# Editing a nanobody against MJ0961

The target is the MCM-like protein MJ0961 from *Methanocaldococcus jannaschii*.

Target sequence: RNEELIETLNELGRKKNIIDILSNYLISQIKGYELVKKAIFLQQIKGAFKFLPDGTPLRRDSHILLITDPGIGKSTMLRRIARLFPQNAYASVTTATGGGLTAIVTREATEIGDGWVVKPGVFVRANEGTACIDELTVDKNVMKYILEAMESQTIHVNKGGINVKLPARCAVLAACNPKRGRFDRNLTVIEQIDIPAPLLSRFDLIFPLMDKPNRKSDEEIAEHILNTHIETATKDYKILGAIDIDGITVDEKLLKYYIIYARSCAYIEENQDLYLGEFDETKLIMPYLTDKAKKMIKKYYLEMRKLGEGDNPIPITARQLEAIIRIAEMHAKARLSDKVEDVDAEVAISIIDDCLKQVAYD

Starting nanobody: EVQLVESGGGVVQPGGSLRLSCAASGFTFRKYLLYWYRQAAGIERELIASIDTYGTTNYVKSVKGRFTISRDNSENTMYLQMNSLRAEDTGLYYCATDHYEWLTGSEYEHWGQGTLVTVSS

Predicted structure:
Amino acid sequence: RNEELIETLNELGRKKNIIDILSNYLISQIKGYELVKKAIFLQQIKGAFKFLPDGTPLRRDSHILLITDPGIGKSTMLRRIARLFPQNAYASVTTATGGGLTAIVTREATEIGDGWVVKPGVFVRANEGTACIDELTVDKNVMKYILEAMESQTIHVNKGGINVKLPARCAVLAACNPKRGRFDRNLTVIEQIDIPAPLLSRFDLIFPLMDKPNRKSDEEIAEHILNTHIETATKDYKILGAIDIDGITVDEKLLKYYIIYARSCAYIEENQDLYLGEFDETKLIMPYLTDKAKKMIKKYYLEMRKLGEGDNPIPITARQLEAIIRIAEMHAKARLSDKVEDVDAEVAISIIDDCLKQVAYD
Amino acid sequence: EVQLVESGGGVVQPGGSLRLSCAASGFTFRKYLLYWYRQAAGIERELIASIDTYGTTNYVKSVKGRFTISRDNSENTMYLQMNSLRAEDTGLYYCATDHYEWLTGSEYEHWGQGTLVTVSS
Repeated sequence: RNEELIETLNELGRKKNIIDILSNYLISQIKGYELVKKAIFLQQIKGAFKFLPDGTPLRRDSHILLITDPGIGKSTMLRRIARLFPQNAYASVTTATGGGLTAIVTREATEIGDGWVVKPGVFVRANEGTACIDELTVDKNVMKYILEAMESQTIHVNKGGINVKLPARCAVLAACNPKRGRFDRNLTVIEQIDIPAPLLSRFDLIFPLMDKPNRKSDEEIAEHILNTHIETATKDYKILGAIDIDGITVDEKLLKYYIIYARSCAYIEENQDLYLGEFDETKLIMPYLTDKAKKMIKKYYLEMRKLGEGDNPIPITARQLEAIIRIAEMHAKARLSDKVEDVDAEVAISIIDDCLKQVAYD
Repeated sequence: EVQLVESGGGVVQPGGSLRLSCAASGFTFRKYLLYWYRQAAGIERELIASIDTYGTTNYVKSVKGRFTISRDNSENTMYLQMNSLRAEDTGLYYCATDHYEWLTGSEYEHWGQGTLVTVSS
């Protein structure tokens, strides 16, 4: 049974367009935006787990910010990702407090008295998973908590005799609306972002999702929504719509298995004995960066550095280079490869380049 | 200035009901954890109910199912609905608030003066 599942997962990985298919299946609530869907799918796969010589782990998560017009379905999509795994979590800044995002320390009554209880917040609950943060720009004070949690990746509580350190190493998938609630076509995207520069710089990928009038596209979206409501009302809901890929039925369960299999690099033979429910990732063999991929990424980075020497509004730093490498690693893992090749680099560059062009020049 | 003012205390027969209120001012109410404590004569003050910023409640076993804590953030007021009162519920009832500011490590705590509840026939 377990060998049959592994064989099915490996067969899926050999399909050339599997990442496009699975990313669209994962995020079916939004029509179009294939690069955004791919980026979010890759975010769930995570980059390679690597260490500096002193044993310090390198960050393997990429952070994604969605800036959307109303009605795109951002809240539904964030909740979809939050429900994908038990270690994913959702919060809306509209209802959140700093404690709710980090940790709440409260007194609770017992039969013999009271005691201090630490209740993990969203960033702690999302440790090793994804924190989905909706309506990011609604409260400037809450943004300070988010920035600090992203920088420190640890929630330190020192209250009432409790001195504990809670890990909060998570990917962030955040969403907000433009400054004025909707994109203004007369302004650039960067002009419409109401996020302080320190927090904005923490996001590797920033995607604008605009509700542009398109009669044909609007009809397709409306038909999809109507058909979803009809199907939901009329059928047994044990399965969230499955798709068929060359005779393989892919449902929610198989999608989750694929992501875990890719994330853990369990498809690499040397890892299979170590992998049992996401066991110690520090001992897993990760895909390595090939010379072709390295040269391609370096060339792109240096080209963008040259463009940035002029009057470029967004400086290109080593942070972007690291983001490209992480995304290329995610893509290699997502296709079950033990190598980060030029095809992986090409996709990572395409995603980063699209984000930079839309934010800086569009 | 910070103020917590309890009201609604009084004398009631066993099996009766009372609703306590705690009106708050001088701080950002929605950010605070809220508590009801009671103190009977000759006994240490005890925590009987709590409600966090999301409305999640906790109760001591002796009042669970009979008392209900709630908060109205729009009115900056916390309530304690006390049903099926017993003689052992007699005491001075205090509201208290608590906030831990994670960014600075600061702790804030405020107490009311109490309202008396007497359950007797």

Every structure and outcome here comes from computation, and none has been measured in an experiment.

## W102Q

Is W102Q a good idea or a bad idea for binding? A bad one: predicted binding drops sharply. In the parent, W102 of the CDR3 loop nestles against target residues T102, Y145, E148 and I155. With glutamine there, the nanobody has no reliable placement on the target.

The likely reason is that a small, polar amide cannot cover the surface that tryptophan's broad ring does. W102 stays.

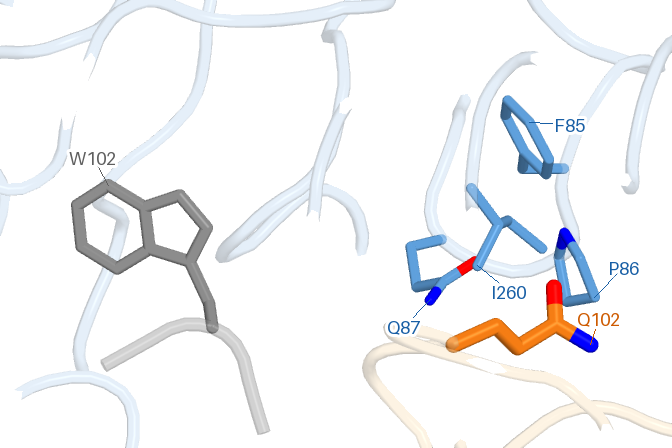
W102Q with the parent overlaid on the variant's pose, showing the old side chain in gray, the new one in orange and target residues F85, P86, Q87 and I260 in blue. Only one of the repeated predictions is pictured each time, with dashes for its possible hydrogen bonds; the text follows the consensus of the predictions, so the two can differ.

## L33Q

Is the L33Q variant predicted to bind more strongly? Yes, much more strongly. In CDR1, L33 rests against target I104 and T106. Glutamine keeps both contacts and adds a hydrogen bond to the backbone of V105 between them. Elsewhere, binder D98 gains contact with target W116, and binder Y100 with target V105.

This target strand seems to suit a side chain that can both lie along it and bond to its backbone, and leucine can only do the first. L33Q joins the parent.

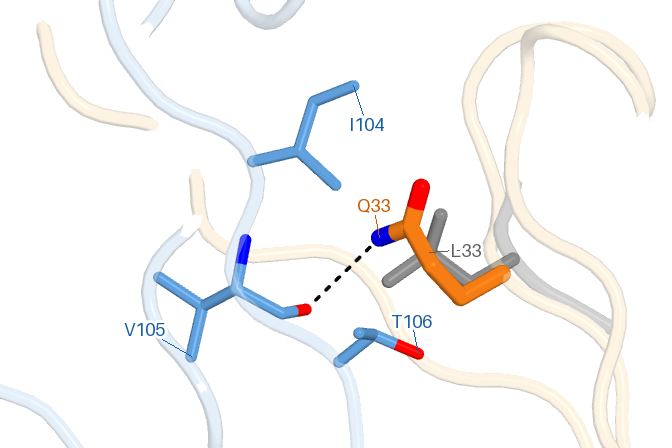
L33Q beside target I104, V105 and T106.

## T56E

Does T56E make the complex less stable? No, predicted stability is about the same. T56 in CDR2 only grazes target K119, whereas glutamate forms a salt bridge with it. Other contacts shift too: binder W102, for example, gains a hydrogen bond to target T102 and loses one to the backbone of target H156.

The cost of pinning down a long, flexible side chain may offset the new charge pair. The parent keeps T56.

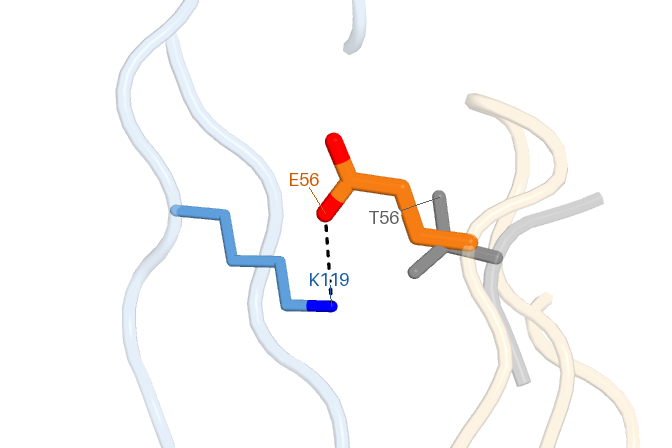
T56E beside target K119.

## S50H

Does S50H make the nanobody stickier? No, it is predicted to be far less sticky. S50 in CDR2 sits in light contact with target R107 and E108, and the histidine variant finds no convincing binding position.

Light contact need not mean spare room. Serine probably fits a gap against the target strand that is too tight for a ring, and it stays.

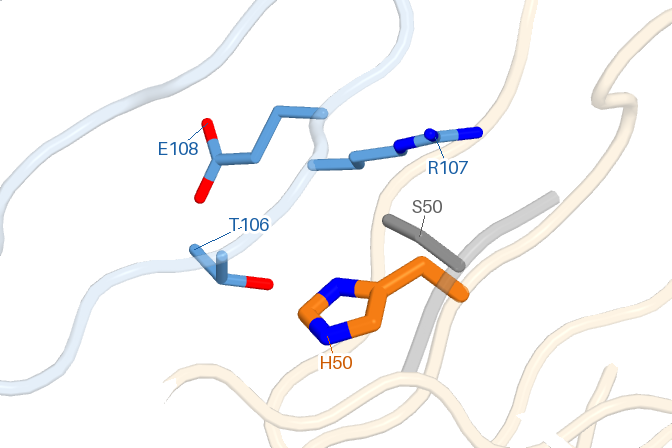
S50H beside target T106, R107 and E108.

## Y59W

If the budget covers only variants that improve binding, does Y59W qualify? It doesn't; predicted binding is flat. Tyrosine and tryptophan alike only brush target A109 from this CDR2 position, so the larger ring appears to have nothing more to grip.

Binder Q33 and Y54 also lose their packing against target I104, and binder V60 against target A109, at little apparent cost. The edit is dropped.

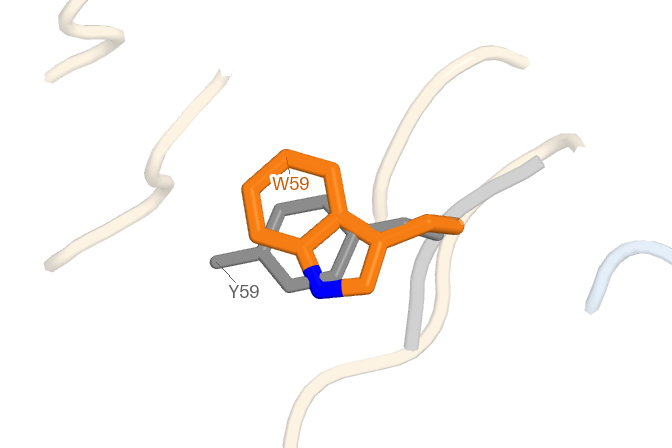
Y59W, with no target residue near enough to draw.

## T56D

Is T56D a good move for binding? It is: predicted affinity rises. Aspartate turns threonine's glancing contact with target K119 into a salt bridge, joining binder D52 at the same lysine.

Glutamate makes that bridge too without a clear benefit, so the bridge alone doesn't explain the gain. Perhaps the shorter aspartate places its charge with less loss of freedom. T56D is carried forward alongside L33Q.

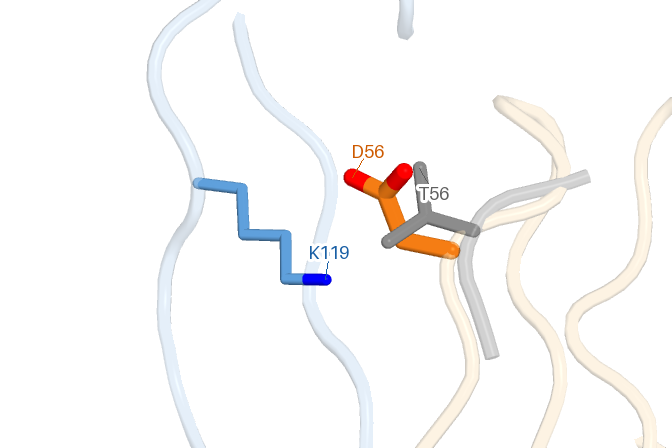
T56D beside target K119.

## D98Y/Y100R

Should we expect D98Y/Y100R to bind more strongly? No, it is predicted to bind far more weakly. In the parent's CDR3, D98 leans on target W116, while Y100 lies across target V105, V157, N158 and K159 and hydrogen-bonds to the N158 backbone. The variant has no well-defined bound position.

Arginine removes an aromatic ring and may bring positive charge near target K159, but this variant cannot separate that from the added bulk at 98. Neither edit is kept.

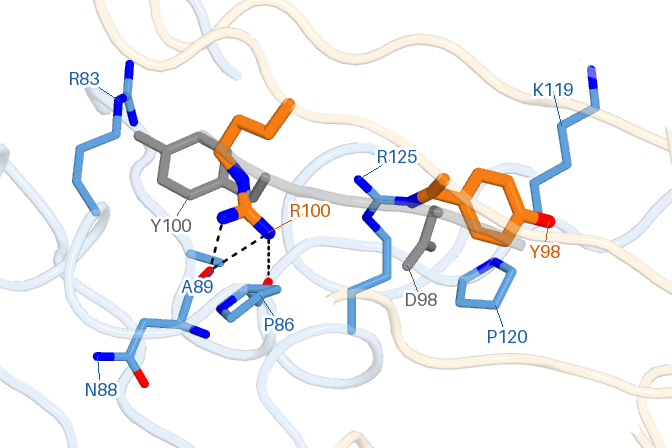
D98Y/Y100R with the parent overlaid on the variant's pose, among target residues including R83, P86, K119 and R125.

## Y54M/E101I

Does Y54M/E101I destabilize the association? Yes, the modelled complex is far less stable, and its geometry becomes uncertain. In the parent, Y54 of CDR2 sits against target G100 and I104, and E101 of CDR3 both touches and hydrogen-bonds to target Y145.

Methionine gives up a flat ring, and isoleucine's side chain cannot form a hydrogen bond. Either loss could matter, and the parent is unchanged.

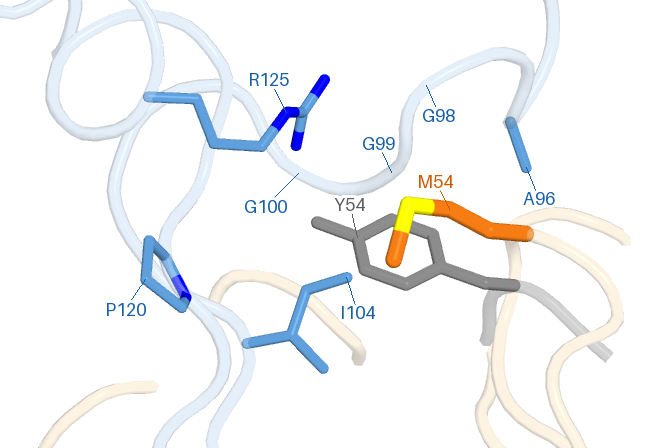
The Y54M edit among target residues including G99, G100, I104 and P120.

## Y54N

Is the nanobody stickier with Y54N alone? No, its predicted grip is much weaker. The parent's contacts with target G100 and I104 give way to a complex that cannot be modelled with confidence.

Glycine leaves the target backbone open to a flat ring, which may be why a short amide is a poor substitute. That reading also fits the methionine variant, though it doesn't clear E101I. Y54 stays.

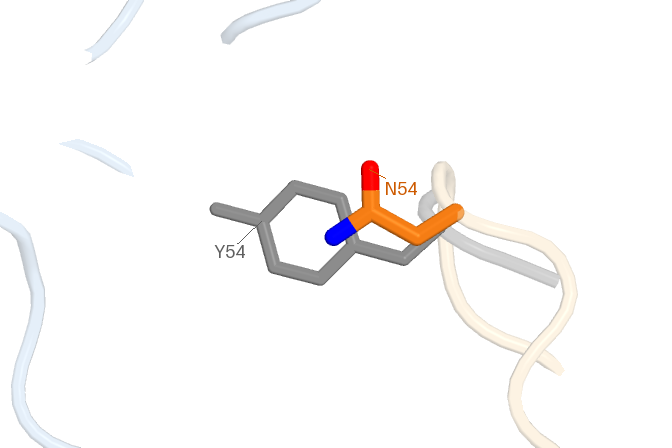
Y54N with the parent overlaid on the variant's pose and no target residue near enough to draw.

## K31D/E101D

Does K31D/E101D earn a place on a shortlist of improved binders? It does; predicted binding goes up. K31 in CDR1 has no lasting contact with the target, and D31 just skims target T97. In CDR3, D101 keeps glutamate's packing and hydrogen bond with target Y145. Next door, binder W102 trades its hydrogen bond to the target H156 backbone for one to target T102.

The shorter acid may let CDR3 settle differently, or the charge reversal at 31 may help. The contacts don't decide between them, and both edits join the parent.

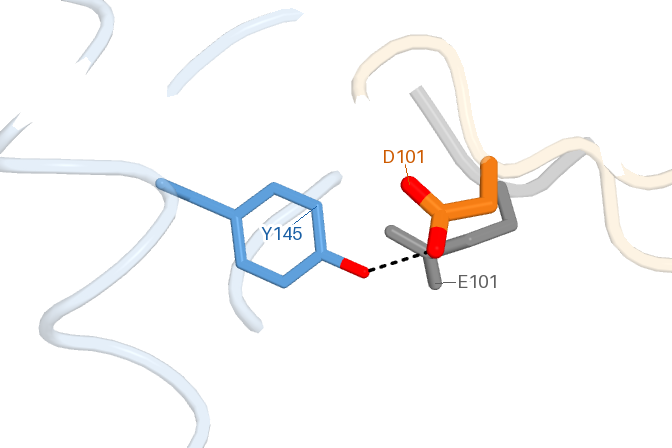
The E101D edit beside target Y145.

## D101W

Is D101W a good or a bad bet? A bad one, with a large fall in predicted affinity. D101 hydrogen-bonds to target Y145 and packs against it, while the tryptophan variant has no dependable docking position.

Both aspartate and glutamate can make that bond, so this spot beside the target helix seems to prefer an acidic acceptor to a bulky ring. D101 is retained.

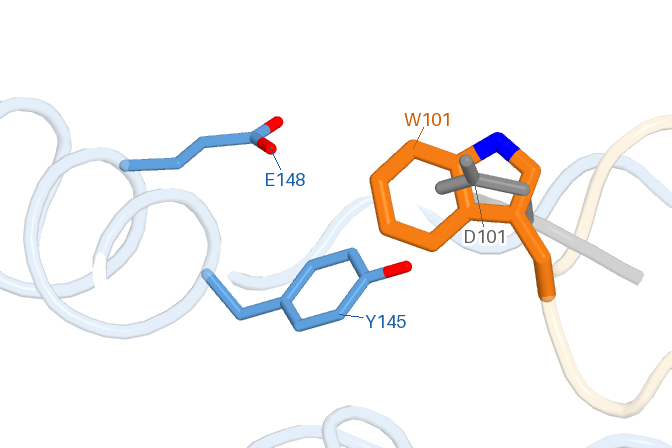
D101W beside target Y145 and E148.

## R30I

Is R30I predicted to tighten binding? No, it looks comparable to the parent. R30 in CDR1 brushes the target loop from T94 to T97. Isoleucine makes firmer contact with T97, and binder Y54 gains a hydrogen bond to the backbone of target G121.

These additions bring no clear advantage, suggesting that position 30 contributes little. The parent keeps arginine.

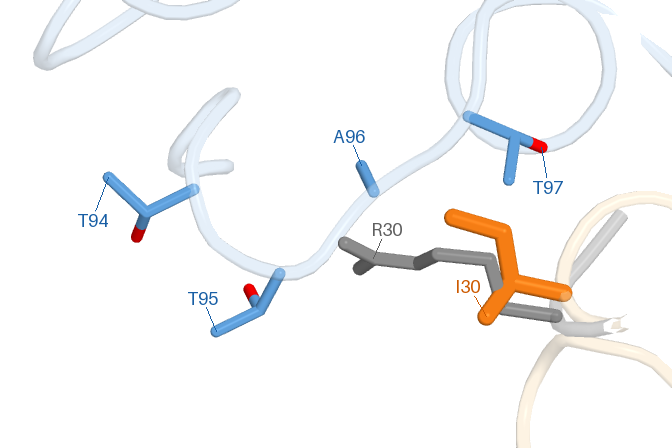
R30I beside target T94, T95, A96 and T97.

## N58D/D101E

Does N58D/D101E make the association less stable? Yes, far less stable in the prediction, with no trustworthy bound arrangement. In the parent, N58 of CDR2 lies against target E108 and hydrogen-bonds to the backbone of target A109, while binder D101 engages target Y145.

Earlier parents accommodate E101, so suspicion falls on N58D, which removes a hydrogen-bond donor and puts an acid beside target E108. That remains an inference, since N58D is not tested alone. Both edits are dropped.

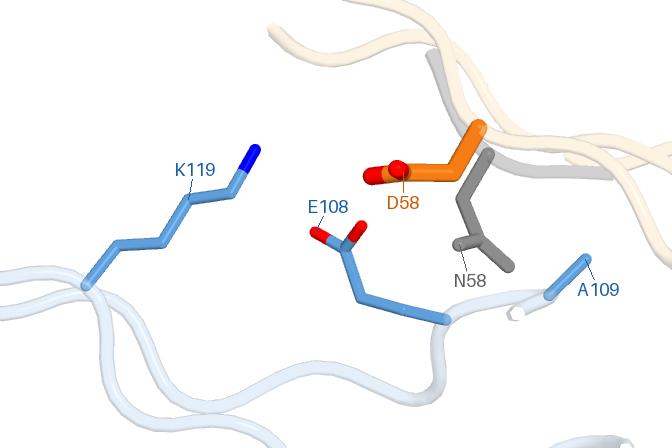
The N58D edit beside target E108, A109 and K119.

## R30S/D98Y

Does R30S/D98Y make the binder stickier? No, it is predicted to be about equally sticky. S30 keeps only a faint touch on target T97. Y98 retains aspartate's contact with target W116, reaches target V105 and K159, and hydrogen-bonds to that lysine. Binder D101 gains a salt bridge with target K144, while binder S50 loses its hydrogen bond to the target R107 backbone.

Gains and losses may cancel. Tyrosine's fit here also hints that Y100R is the more damaging half of D98Y/Y100R. The parent stands.

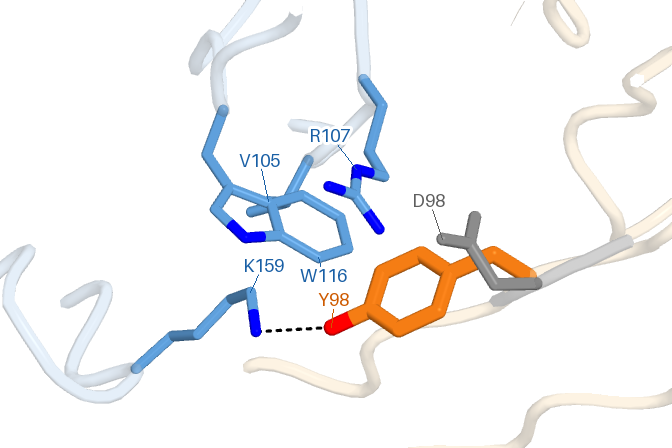
The D98Y edit beside target V105, R107, W116 and K159.

## What the predictions favor

The best design is the K31D/E101D variant, which also carries L33Q and T56D. It is predicted to bind far better than the starting nanobody, and its interface is modelled with confidence.

Final sequence: EVQLVESGGGVVQPGGSLRLSCAASGFTFRDYQLYWYRQAAGIERELIASIDTYGDTNYVKSVKGRFTISRDNSENTMYLQMNSLRAEDTGLYYCATDHYDWLTGSEYEHWGQGTLVTVSS

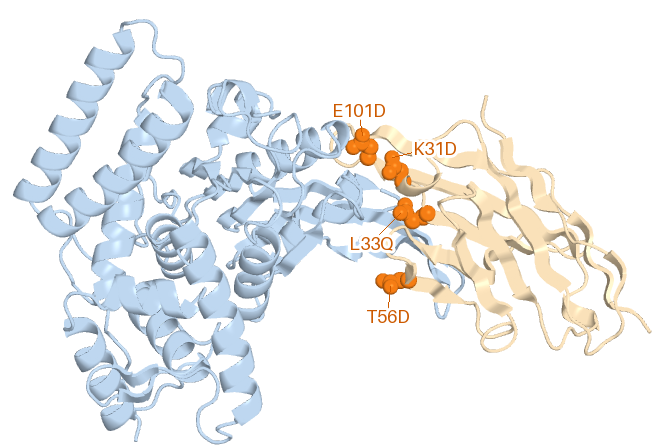
The whole final complex, with the target in pale blue, the nanobody in pale orange and the side chains that differ from the start as orange spheres.

The predictions favor aromatic rings at three binder positions: W102 against target T102, Y145, E148 and I155; Y54 over target G100 and I104; and Y100 across target V105 and V157 to K159. Single edits support the first two, while the case for Y100 rests on its contacts and a paired edit.

Along the target strand from I104 to A109, they favor side chains that hydrogen-bond to the backbone: binder Q33, Y35, a small S50 and a neutral N58. Short acids suit the sites on either side, with binder D52 and D56 pairing with target K119 and binder D101 bonding to target Y145, although the benefit of D101 cannot be separated from that of D31.

The edits tried at binder positions 30 and 59 make little difference. The changes to avoid are replacing the aromatic anchors, adding bulky rings at 50 or 101 and, probably, placing an acid at 58 next to target E108.